The surface this nanobody covers is a mostly helical patch of a DUF86 domain-containing protein from Brevundimonas, where aromatic side chains lie among charged ones.

The target sequence is: MSRRPVRALLQDIVDYGEEAVATVADLDGDAILAERFREHAVLRTVQIVGEASAQILQVRPQGIEGLALRDAAGLRNILVHGYAKARMDRVVIIVRRDVVALVNAAKAALATGEDYE

The starting nanobody, our first lead, is: EVQLVESGGGLVQPGGSLTLSCAASGFTFSKYPMAWYRQAPGKKRELVAGIFPNGAAFYADSVKGRFTISRDNAKNSVYLQMNSLRAEDTAVYYCAAINLGKTPPDDYAYWGQGTLVTVSS

All structures and outcomes here are computed rather than measured, so read every effect on binding as a prediction. Residues are numbered sequentially along each chain, not by an antibody scheme, and belong to the nanobody unless marked as the target's.

At the start, P33 and A35 in CDR1, L47 in the framework, F58 in CDR2, and I98 and L100 in CDR3 gather around target F37. CDR2 also reaches target Y16 and R44, while CDR3 meets target L27, E35 and R38.

Is the Y59S mutant expected to keep, gain or lose binding? It is likely to keep it, and the lead is unchanged. This CDR2 position only grazes target H40 as either tyrosine or serine, so removing the ring costs little direct contact.

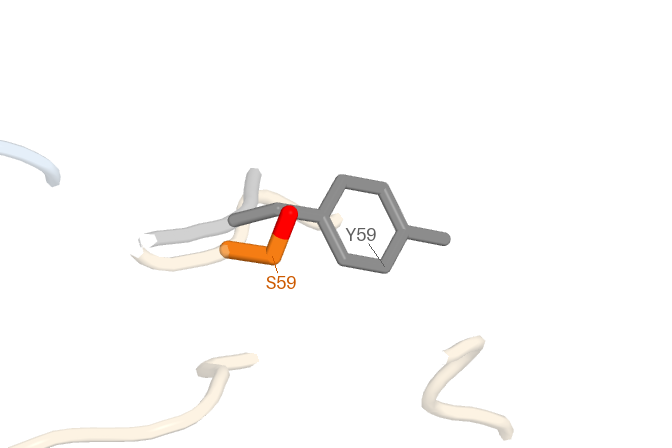
Y59S is shown with the old side chain gray and the new one orange; target residues, blue in close-ups, are too distant to appear here. Here and below, any dashes link polar atoms that lie close in one sampled model; the discussion ignores those that don't recur across predictions.

Would you expect A109Q to loosen the binder's hold? No, the predicted hold tightens, and this mutant becomes the current lead. Neither alanine nor the longer, polar glutamine at this CDR3 position touches the target consistently, so the contacts do not explain the gain.

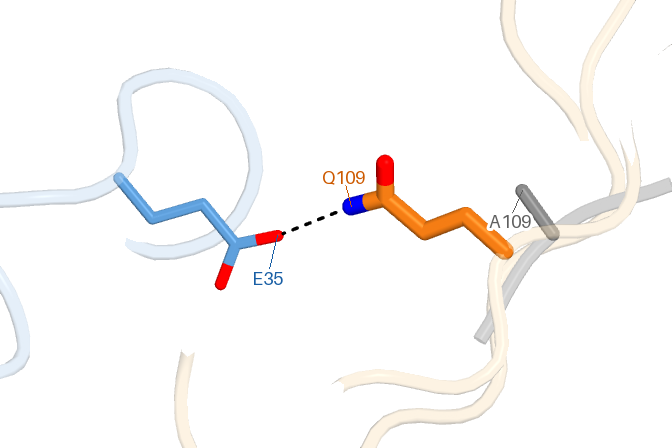
A109Q is shown with target E35.

Do P33N, N54R and N99D together make the binder stickier? No, it is predicted to be far less sticky. In the current lead, P33 rests on target F37, N54 lies against and hydrogen-bonds to target Y16, and N99 in CDR3 brushes target R38. The mutant cannot be placed reliably on the target, so its contacts are unknown, and no single mutation can be blamed.

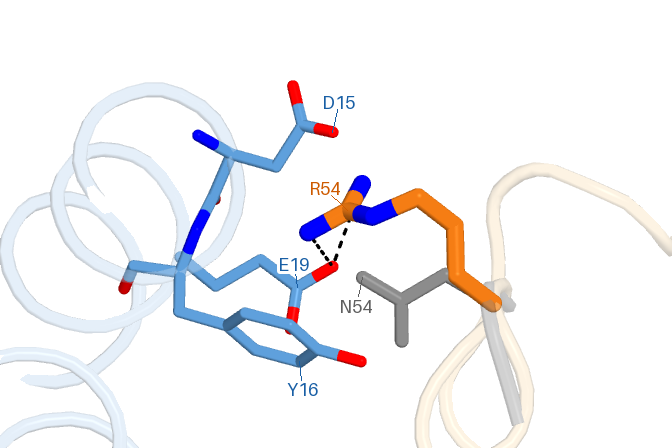
N54R is shown with target D15, Y16 and E19.

Should I98V keep, gain or lose binding? A large gain is predicted, and the mutation joins the current lead. Valine, one carbon smaller than isoleucine, still sits against target F37, while F52 in CDR2 regains a contact with target R44. Perhaps the smaller branched side chain lets the surfaces settle together more comfortably.

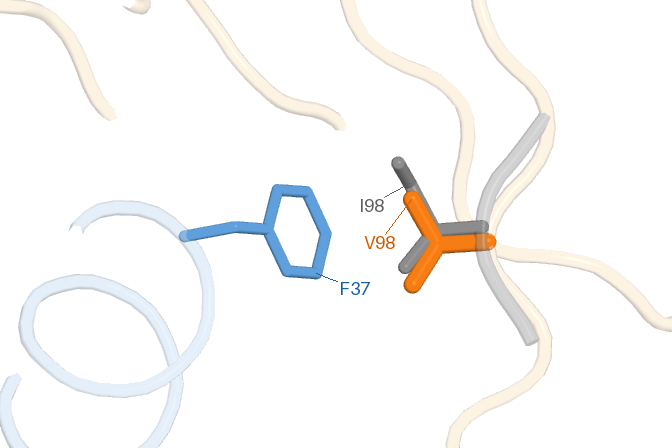
I98V is shown with target F37.

Would A56G loosen the hold? No, the computed hold is about the same, and the current lead stays. In CDR2, the alanine's packing against target Y16 gives way to a hydrogen bond from the glycine backbone to that same residue, apparently an even trade.

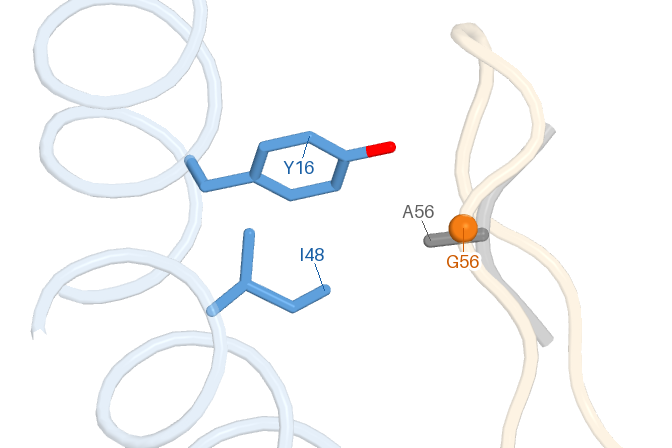
A56G is shown with target Y16 and I48.

Does N99D alone make the binder stickier? No, it is modelled as less sticky and is dropped. Asparagine's faint contact with target R38 disappears, and aspartate finds no lasting partner, although P104 and Y108 gain contacts with target E35. Placing a negative charge near an arginine does not guarantee a salt bridge.

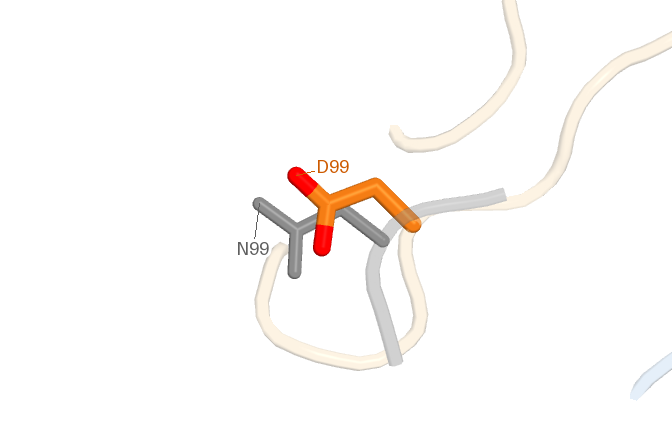
N99D is shown with no target residue near enough to draw.

Is a mutant combining V98P, N99D and T103S likely to keep, gain or lose binding? It is expected to lose a great deal. The original residues meet target F37, R38 (lightly) and L27, respectively, but the mutant has no dependable bound arrangement. N99D is already unfavorable alone, and proline may distort CDR3, though its effect cannot be separated from the serine's.

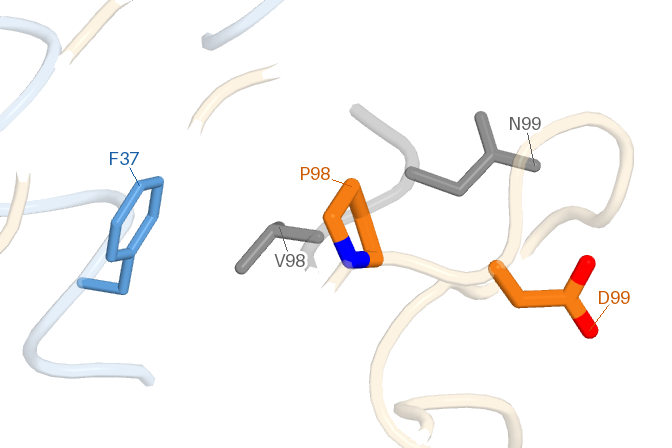
V98P and N99D are shown with target F37, with the mutant laid onto the current lead's pose.

Would you expect Y59S to loosen the hold now that A109Q and I98V are present? Yes, the predicted hold loosens greatly. Both side chains still only skim target H40, which leaves the loss unexplained. A mutation that is neutral in one background need not be neutral in another.

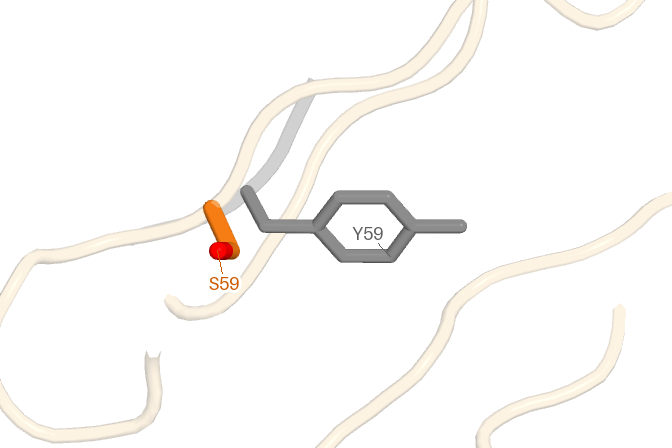
Y59S is shown with no target residue within drawing distance.

Do A56G, Y59S and L100S together make the binder stickier? Yes, it is predicted to be stickier, and all three enter the current lead. L100 lies against target A22, T23, F37 and R38, whereas the small, polar S100 hydrogen-bonds to target E19. G56 again exchanges packing for a backbone hydrogen bond to target Y16, S59 still grazes target H40, and P33 loses touch with target F37.

A hydroxyl suits a glutamate partner, so it is tempting to credit the new serine at 100. But L100S is not isolated here, and the gain belongs to the combination.

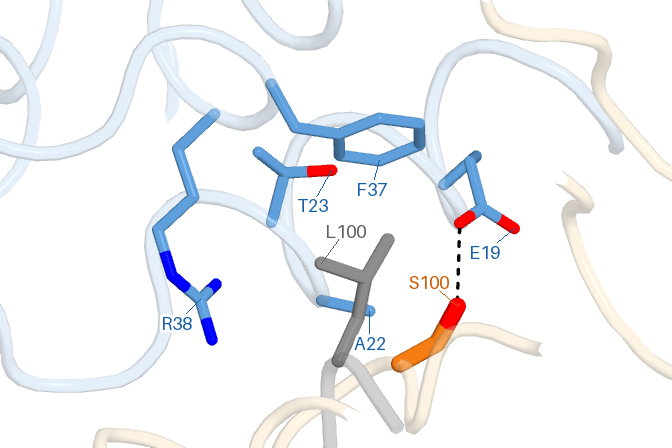
L100S is shown with target E19, A22, T23, F37 and R38.

Is F58L expected to keep, gain or lose binding? A large loss is likely. F58 lies against target F37, H40, A41 and R44, and with leucine no trustworthy placement emerges. Leucine is also hydrophobic, which suggests that this spot needs the breadth and flatness of an aromatic ring.

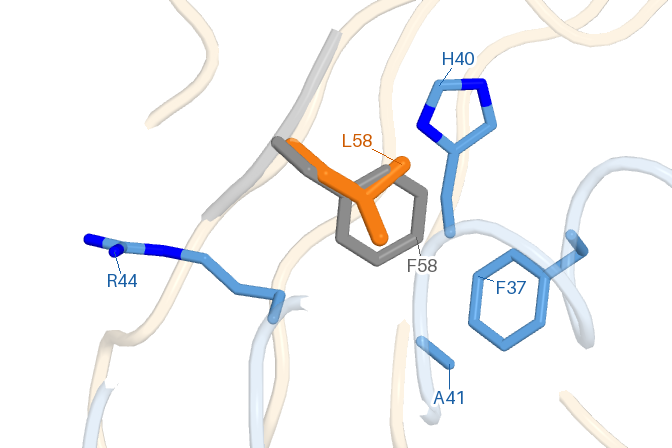
F58L, laid onto the current lead's pose, is shown with target F37, H40, A41 and R44.

Would F58D, T103W and D107T together loosen the hold? Yes, the computed hold is far looser, and how the mutant would sit is uncertain. D107T removes a negative charge near target E35, which sounds helpful. However, F58D replaces the well-packed ring with a charge, and T103W puts a bulky side chain where threonine meets target L27. Given F58L, losing the ring could be enough to explain the result.

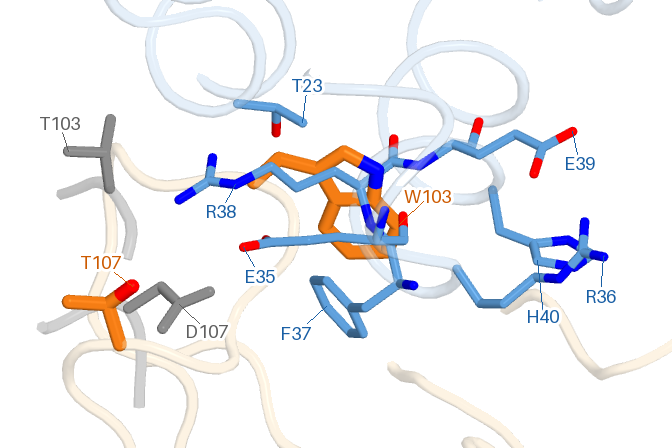
T103W and D107T, laid onto the current lead's pose, are shown with target T23 and E35 through H40.

Do V98I, S100L and G101S make the binder stickier? No, it is predicted to be about equally sticky, and the current lead stands. I98 keeps the contact with target F37, and P33 recovers its own. L100 gives up serine's bond to target E19, but packs against target T23, F37 and R38 and forms a backbone hydrogen bond to that arginine. S101 loses glycine's backbone-to-backbone bond with target A22. Gains and losses may cancel, even with isoleucine back at 98.

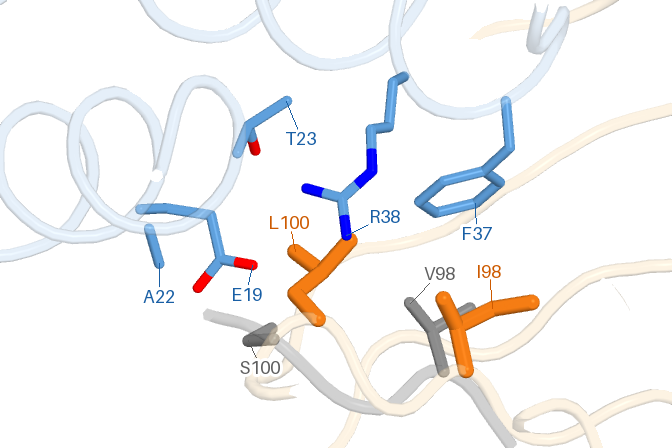
S100L and V98I are shown with target E19, A22, T23, F37 and R38.

Should K102G keep, gain or lose binding? It is predicted to keep it, and is not adopted. This CDR3 residue hydrogen-bonds to target R38 through its backbone, which glycine can do too. Elsewhere, T103 leaves target L27, while P33 meets target F37 and S100 meets target A22.

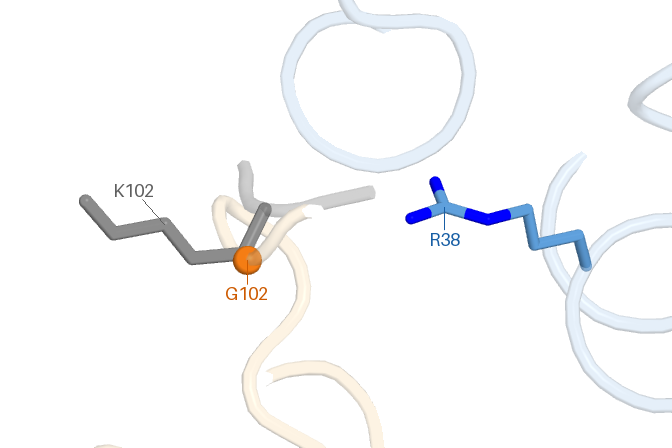
K102G is shown with target R38.

Would you expect G56M, V98M and S100V to loosen the hold? Yes, the modelled hold loosens sharply. M56 lies against target Y16, R44 and I48, M98 stays on target F37, V100 touches target T23 and F37, and P33 returns to target F37.

Yet the hydrogen bonds from 56 to target Y16, from 100 to target E19 and from the A57 backbone to target R44 all vanish, and F52 parts from target Y16 and R44. Methionine at 56 may wedge CDR2 away, though any of the three mutations could contribute.

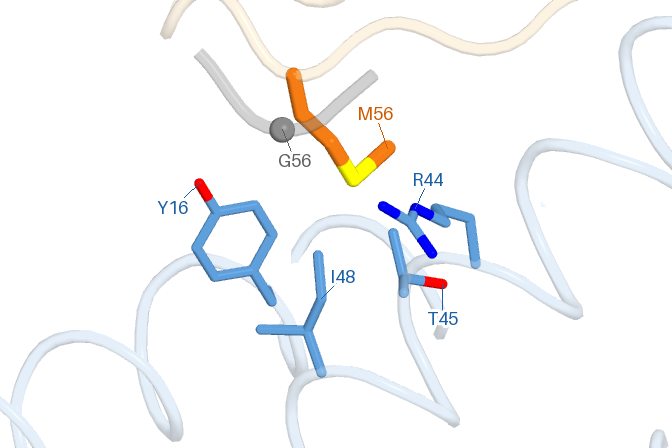
G56M is shown with target Y16, R44, T45 and I48.

Does G56R alone make the binder stickier? No, it is predicted to be much less sticky. Glycine's backbone bonds to target Y16, whereas the arginine mutant yields no reliable complex. Since alanine is tolerated here, a plausible reading is that long side chains do not fit without disturbing their neighbors.

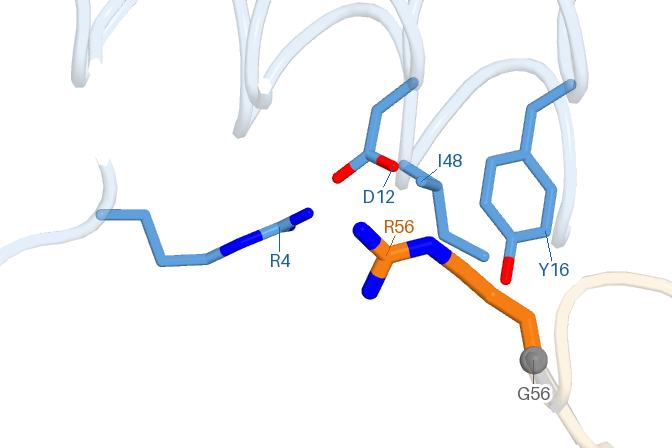
G56R, laid onto the current lead's pose, is shown with target R4, D12, Y16 and I48.

Is Y108T expected to keep, gain or lose binding? It is likely to keep it, leaving the current lead in place. Y108 in CDR3 only brushes target F37, and threonine makes no lasting contact, while P33 regains target F37. The tyrosine ring seems to contribute little.

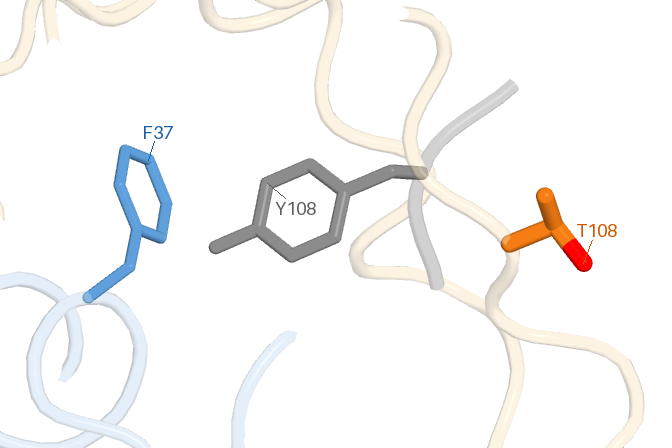
Y108T is shown with target F37.

Would Y108R loosen the hold? No, the predicted hold is essentially unchanged, and the mutation is not kept. Arginine loses the light touch on target F37 without finding a steady partner, and P33 again meets that ring. The position appears peripheral enough to accept a charge.

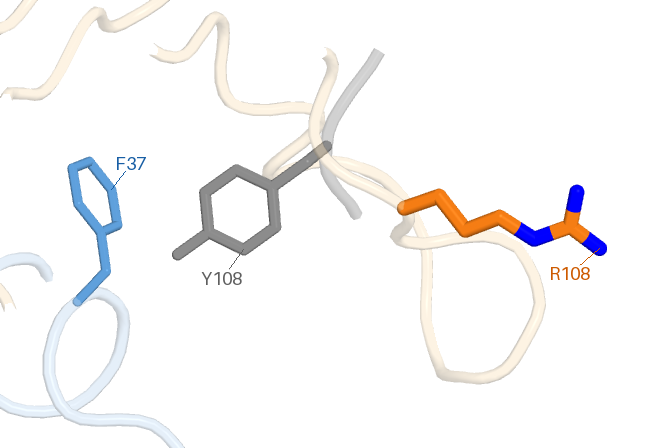
Y108R is shown with target F37.

The best design overall carries A56G, Y59S, I98V, L100S and A109Q. It is predicted to bind far better than the start, with moderate confidence in its modelled interface.

Its sequence is: EVQLVESGGGLVQPGGSLTLSCAASGFTFSKYPMAWYRQAPGKKRELVAGIFPNGGAFSADSVKGRFTISRDNAKNSVYLQMNSLRAEDTAVYYCAAVNSGKTPPDDYQYWGQGTLVTVSS

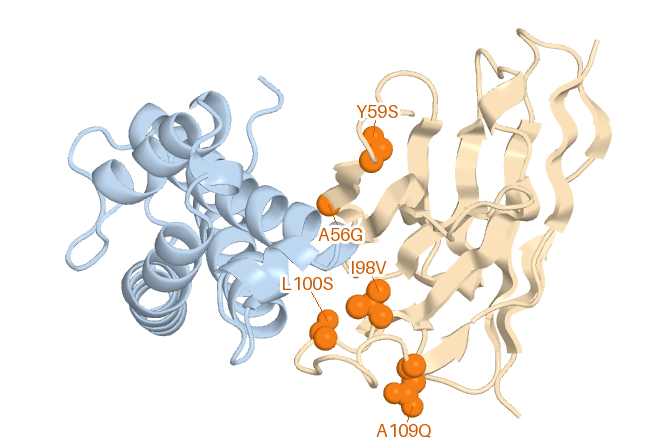
The whole final complex is shown with the target pale blue, the binder pale orange and the side chains that differ from the start as orange spheres.

The predictions favor a hydrophobic cradle for target F37, made of A35, L47, an aromatic ring at 58 and a compact branched residue at 98. Valine does best there as a single change, although isoleucine works in combination. In CDR2, they favor keeping F52 spread across target Y16, E19, A41, R44 and T45, with N54 against target Y16. A tiny residue is preferred at 56, where the backbones of G56 and A57 bond to target Y16 and R44, respectively.

CDR3 allows more choice. Position 100 can offer serine to target E19 or, with accompanying changes, leucine to the patch around target F37. Position 102 seems to need only its backbone, and 108 accepts varied side chains. Q109 is favored for no visible reason, and S59 depends on its background. The predictions argue against losing the ring at 58, placing long side chains at 56 or putting aspartate at 99.